Designing a minibinder for uroporphyrinogen-III synthase

This site on uroporphyrinogen-III synthase from Ruaniaceae poses a problem of mixed chemistry. Charged side chains, hydroxyl groups and nonpolar patches lie close together, and a binder that displaces their water must offer suitable partners in return. All structures and outcomes here are computed, and none has been measured.

The target sequence: MTDLTGTTVLVPRGGAWGERVSARVRARGGTPWVVALLETTPVTGPDVVTAQRRLATGTYDWLVVTSAATVDLVRGWDLQAKVAAVGPATASTLTEAGIVVDLVPDHTYSATGLLQVWPDEPAGSSVLLLRSDLARASLADGLRERGCEVTDVIGYRTTAAPVDDTDAARIRAGHADAALVTSGSMARALAALCPAPDTVVASIGPVTTADARDAGLPVHAEASERTIDHLLDALCDAVGQAAREEQS

The starting 63-residue minibinder, which has no reliably predicted pose: MTPEEKREEARRIADEFVRAYLRRRRGEPMPPALEAAIAGLDADQQKVYHEVVREQFGGEDEE

Computed backbone of the complex, before any changes:
């Protein structure tokens, strides 16, 4: 069994996710240090205003929502469309906002899962997709392949979070023995903080690793599967190897 | 069970699903007992279950 005893691990997102990942770090003997590296911001431009107006007048057959951040955007809107959610957390947030959810995948919570449960449609169903600026095009493309007319609008953006000066200085000074990165944008945000060279960076997968290296961030461990448990297992292996080499 | 005990059960089932899902993609069948356990989750447990599955796969910005 490998463990993180004596290892301070930067957990790069707060909230429920940060608490859950921190518990998994502690279960391995590590000390989590939560520093949010990304934030989400609603878009307020003309495409969103037009989409809101068209939803209120029944122009779209479907509204597709892919995250809780989009729910905050549409809270209080007049929605004259059926509503599809990418997963149960988004569906739960919609329901709490008083929005009836007409479609949600029951096993795979992704664009792929939503496409698998998408109803047979008459040709030309009109779909509004409100999404992150960082989302891949696969959902829009898949809906178009099914004959839908997709209006694809960025409803929120994901950017580097402001990190206070104390935390930034500690990151530079090597307070984190290890850091987790789960996306290219997260890797870029960490790289911009110039973490100490001795900080062991663990990446959730090969796409994130490639993005991290493009941003100048070394990657010392890569999860064998794209899950938090595999990410932490890869980190344990890398930390254990580094400790054995120092003692030799 | 207390509400927290039910939530912890849902978290364990979600972790088990993630492991079984990865094995299923490699040809191992989804265990029927796990499928039954997932189907038996109440509404609050289903919320926790789905949150953990999403978190395991890298969080909300995965599409």
């Amino acid at each position: 069994m490998t463990d993180l005893t004596g290892t301070t691990v930067l957990v790069p997102r707060g909230g429920a996710w940060g608490e859950r990942v921190s518990a998994r770090v502690r279960a391995r003997g590590g000390t989590p240090w939560v520093v949010a590296l990304l934030e989400t911001t609603p878009v307020t431009g003309p495409d969103v205003v037009t989409a809101q107006r068209r939803l209120a007048t029944g122009t779209y057959d479907w509204l597709v929502v892919t995250s809780a951040a989009t729910v905050d955007l549409v809270r209080g809107w007049d929605l004259q469309a059926k509503v599809a959610a990418v997963g149960p957390a988004t569906a739960s947030t919609l329901t709490e906002a008083g929005i009836v959810v007409d479609l949600v995948p029951d096993h795979t919570y992704s664009a792929t899962g939503l496409l698998q449960v998408w109803p047979d449609e008459p040709a030309g169903s009109s779909v509004l997709l409100l999404r992150s600026d960082l989302a891949r095009a696969s959902l829009a493309d898949g809906l178009r392949e099914r004959g839908c007319e997709v209006t694809d609008v960025i409803g929120y953006r994901t950017t580097a979070a402001p990190v206070d000066d104390t935390d930034a200085a500690r990151i530079r000074a090597g307070h984190a023995d290890a850091a987790l990165v789960t996306s290219g944008s997260m890797a870029r945000a960490l790289a911009a903080l110039c973490p100490a060279p001795d900080t062991v960076v663990a990446s959730i997968g090969p796409v994130t690793t490639a993005d991290a290296r493009d941003a100048g961030l070394p990657v010392h461990a890569e999860a064998s599967e794209r899950t938090i448990d595999h990410l932490l297992d890869a980190l344990c292996d890398a930390v254990g190897q580094a400790a054995r080499e120092e003692q030799s | 069970m207390t509400p927290e005990e039910k939530r912890e059960e849902a978290r364990r089932i979600a972790d088990e699903f993630v492991r079984a899902y990865l094995r299923r993609r490699r040809g191992e069948p989804m265990p029927p007992a796990l499928e039954a356990a997932i189907a038996g989750l109440d509404a609050d447990q289903q919320k926790v279950y789905h949150e953990v599955v999403r978190e395991q796969f890298g969080g909300e910005d995965e599409e």

Each mutation is made in the binder and judged against the current lead, initially this starting design.

Problem. What does R25K do in helix 1?

Solution. The mutant ranks better and becomes the current lead. A pose emerges in which K25 lies against target H107 and forms a salt bridge with target E225. Arginine is also positive, and without an earlier pose to compare, lysine's advantage remains unexplained.

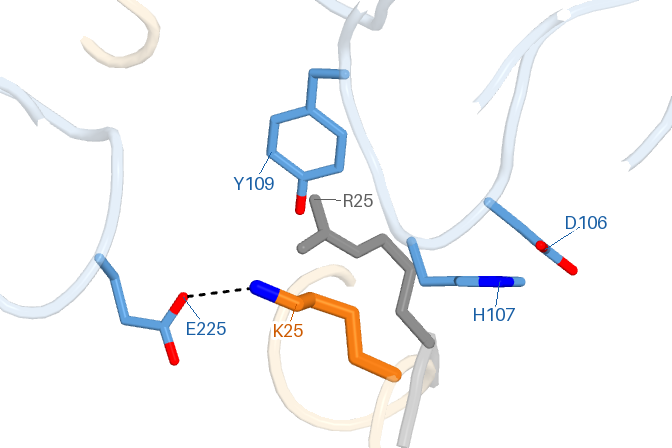
R25K near target D106, H107, Y109 and E225, with the old binder laid onto the new pose (old side chain gray, new orange, target blue). These views use one predicted model apiece and draw its polar contacts as dashes; the discussion ignores those that don't recur across predictions.

Problem. How does the same swap fare elsewhere in helix 1, as R19K?

Solution. It ranks about the same and is not kept. Neither side chain makes lasting contact with the target, which probably explains the indifference.

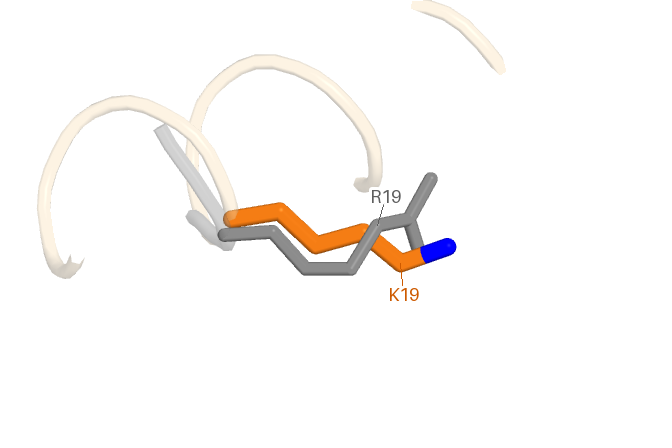
R19K, with no target residue near enough to draw.

Problem. What follows from G58P, in the loop after helix 3?

Solution. This mutant ranks far better and is the new lead. Glycine offered a backbone hydrogen bond to target R13, whereas proline nestles against target W17, T182, I204 and I228. Its ring probably suits this largely nonpolar patch and may also stiffen the loop.

Elsewhere, binder V53 meets target P88, binder D61 hydrogen-bonds to target Y156, and binder R24 bonds to the backbone of target D106, while binder F57 leaves target A89.

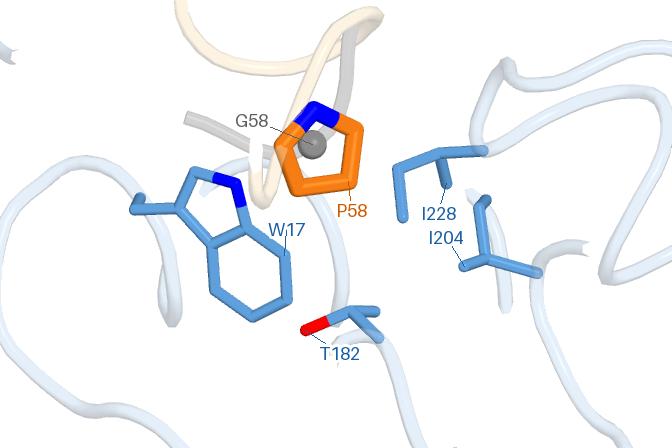
G58P with target W17, T182, I204 and I228.

Problem. What is the effect of E51Q in helix 3?

Solution. The design ranks worse, so E51 stays. Glutamate forms a salt bridge with target R20, while glutamine merely rests against it. The two are similar in shape, so the lost charge is the likely cause.

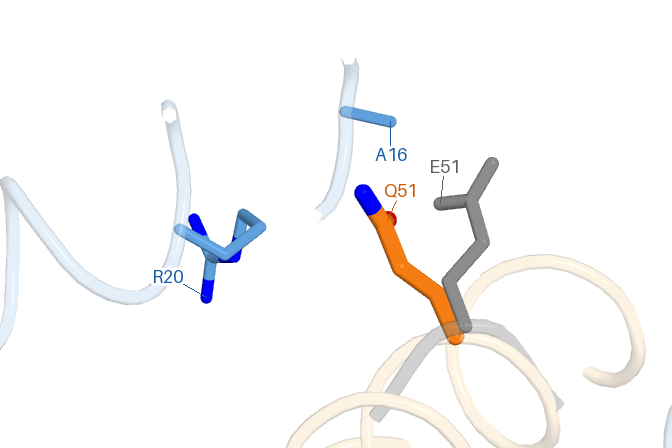
E51Q with target A16 and R20.

Problem. How does E63Y fare at the binder's C-terminus?

Solution. It ranks worse and is dropped. Tyrosine keeps glutamate's contact with target S110 and adds packing and a hydrogen bond to target R226. The added contacts do not explain the decline, though a negative charge may simply suit the neighborhood of that arginine better.

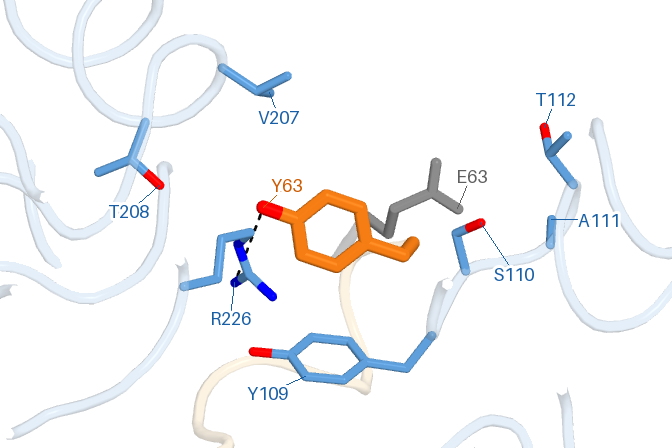
E63Y with target residues including S110 and R226.

Problem. What happens with E55K in helix 3?

Solution. The mutant ranks far worse, and E55 is retained. Glutamate sits against target W17, R20 and R24, with a backbone hydrogen bond to W17 and a salt bridge to that R24. With lysine, no dependable pose remains, plausibly because the arginines repel it.

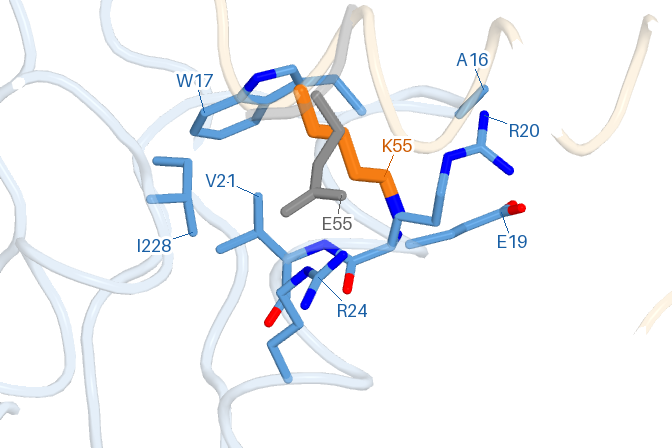
E55K laid onto the earlier pose, near target W17, R20 and R24.

Problem. And E55R, at the same position?

Solution. It too ranks far worse and is discarded. Again the prediction settles on no reliable pose. That two different cations both replace glutamate so poorly points to charge as the cause.

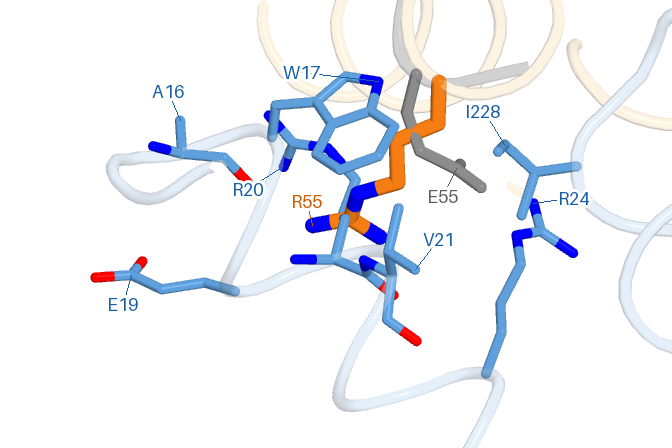
E55R laid onto the earlier pose, near target W17, R20 and R24.

Problem. What does E60K do in the C-terminal loop?

Solution. The result ranks far worse, leaving the lead unchanged. E60 lies against target G87 and A89 and hydrogen-bonds to the backbone of A89 and T90 and to the T90 side chain. Lysine cannot accept hydrogen bonds as a carboxylate does, which may be why the binder adopts another pose, with K60 only grazing target H220.

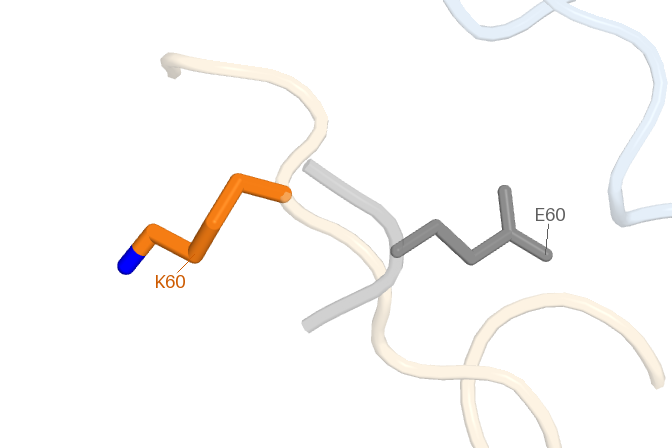
E60K, with the old binder laid onto the new pose and no target residue near enough to draw.

Problem. How does L22F in helix 1 compare?

Solution. The ranking hardly moves, and L22 stays. Both residues lean on target E225 and T227, so the larger ring appears to fit without adding anything useful.

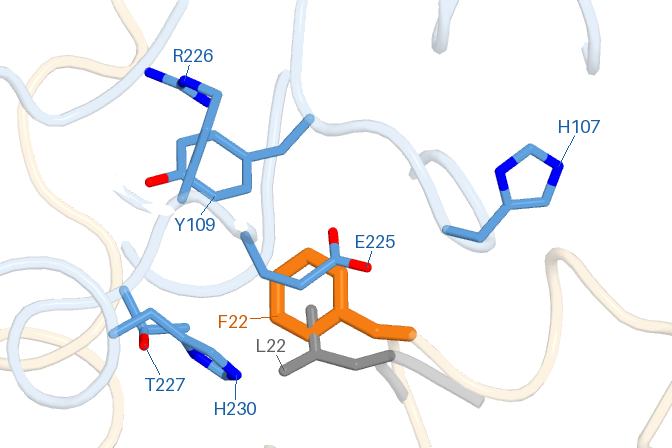
L22F with target residues including E225 and T227.

Problem. What comes of G27Y, in the loop after helix 1?

Solution. It ranks level with the current lead and is not adopted. The hydrogen bond to target D106 comes from the binder's backbone, and either residue supplies it.

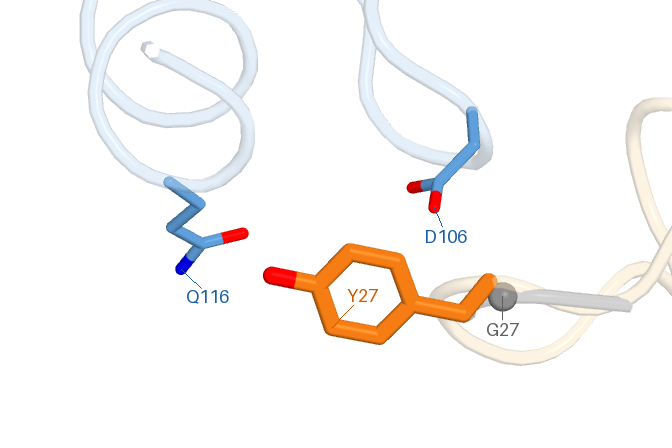
G27Y with target D106 and Q116.

Problem. What about G59Q in the C-terminal loop?

Solution. Little changes in rank, so G59 remains. Glycine only brushes target T182 and R226. Glutamine reaches target S183, but binder E62 loses its contact there, so gains and losses may cancel.

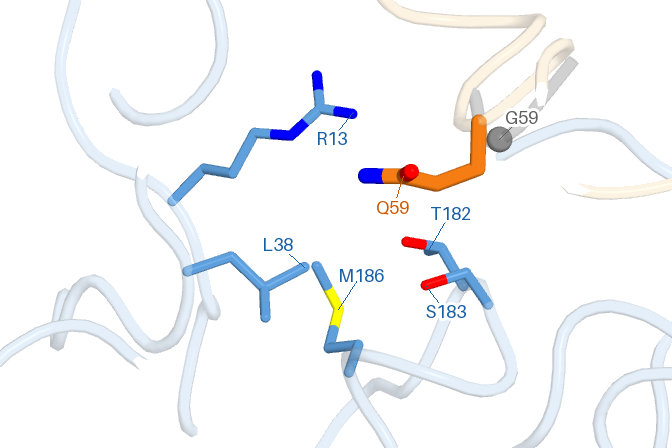
G59Q with target residues including T182 and S183.

Problem. How does H50N fare in helix 3?

Solution. The mutant ranks about the same and is set aside. Histidine hydrogen-bonds to target S92 and lies against S92, T95 and E96, while asparagine keeps only the packing on S92. The other contacts seem dispensable.

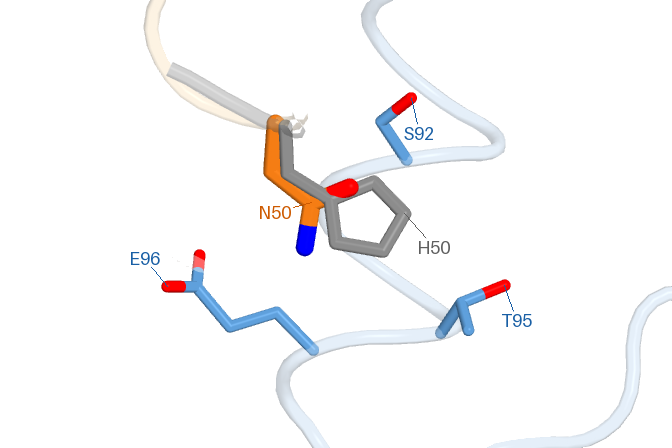
H50N with target S92, T95 and E96.

Problem. What does H50R do there?

Solution. It ranks far worse, and H50 stays. Arginine still touches target S92, T95 and E96 but lacks the hydrogen bond. Asparagine lacks it too, so that loss is an unlikely explanation. Binder V53 also comes away from S92, hinting that the long, charged side chain disturbs the fit, though the contacts do not settle this.

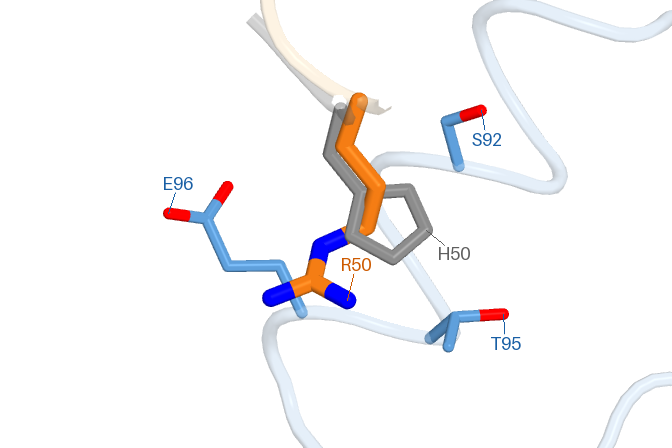
H50R with target S92, T95 and E96.

Problem. What follows from R24E in the binder's helix 1?

Solution. The ranking is essentially unchanged, and the arginine is kept. It touches target D106 and hydrogen-bonds to its backbone, whereas glutamate finds no stable partner. Binder D61 meanwhile gains a backbone hydrogen bond with target T66. Either this compensates or the arginine contributes little.

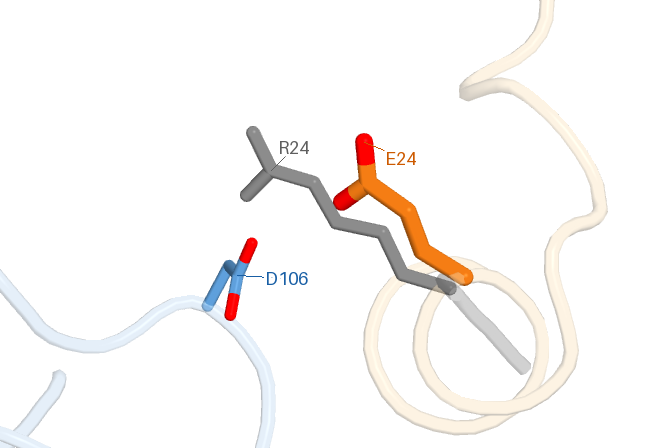
Binder R24E with target D106.

Problem. What is the effect of D15E in helix 1?

Solution. The mutant ranks better and takes the lead. Both acids form a salt bridge with target R24 and sit near the like charge of target D229. Glutamate's extra reach may ease that arrangement, and it generally favors helices more than aspartate does. Binder R24 also gains a salt bridge with target D106, so the cause is uncertain.

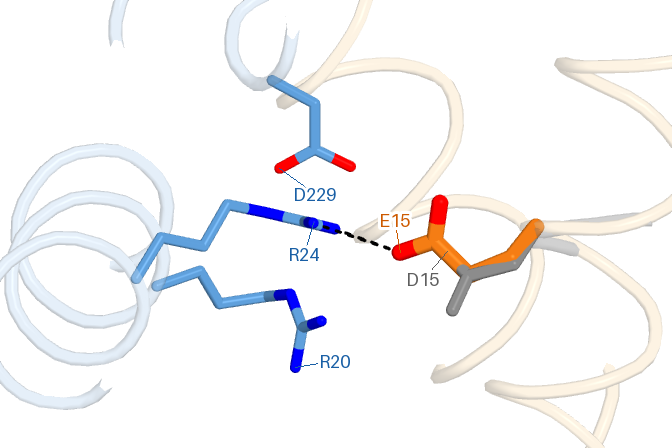
D15E with target R20, R24 and D229.

The best design overall is D15E/R25K/G58P, which ranks far better than the start and has a confidently predicted interface.

Its sequence: MTPEEKREEARRIAEEFVRAYLRRKRGEPMPPALEAAIAGLDADQQKVYHEVVREQFPGEDEE

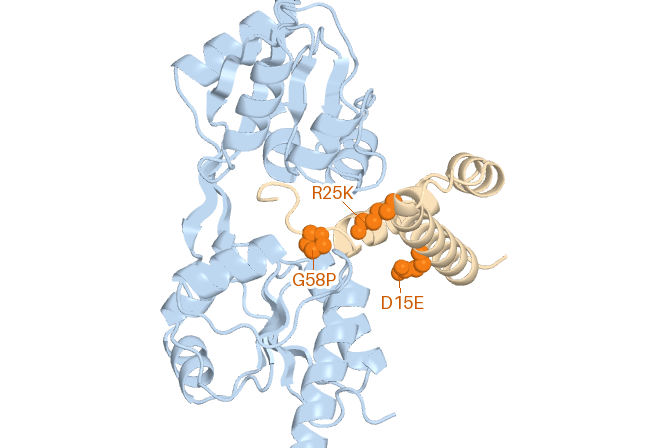
The final complex, target pale blue and binder pale orange, with the changed side chains as orange spheres.

The predictions favor acids facing target R20 and R24: glutamate at binder positions 15, 51 and 55. They favor proline at 58 against the target's W17 patch, glutamate at 60 to accept hydrogen bonds from target A89 and T90, and lysine at 25 beside target E225. Glutamate is preferred to tyrosine at 63, where it forms a salt bridge with target R226 in the final model. Binder F17, Y21, V53 and F57 cover target P88, although their importance is untested.

Binder positions 19, 22, 24, 27 and 59 tolerate the substitutions tried, and 50 accepts histidine or asparagine. Above all, the predictions argue against lysine or arginine at 55, lysine at 60 and arginine at 50.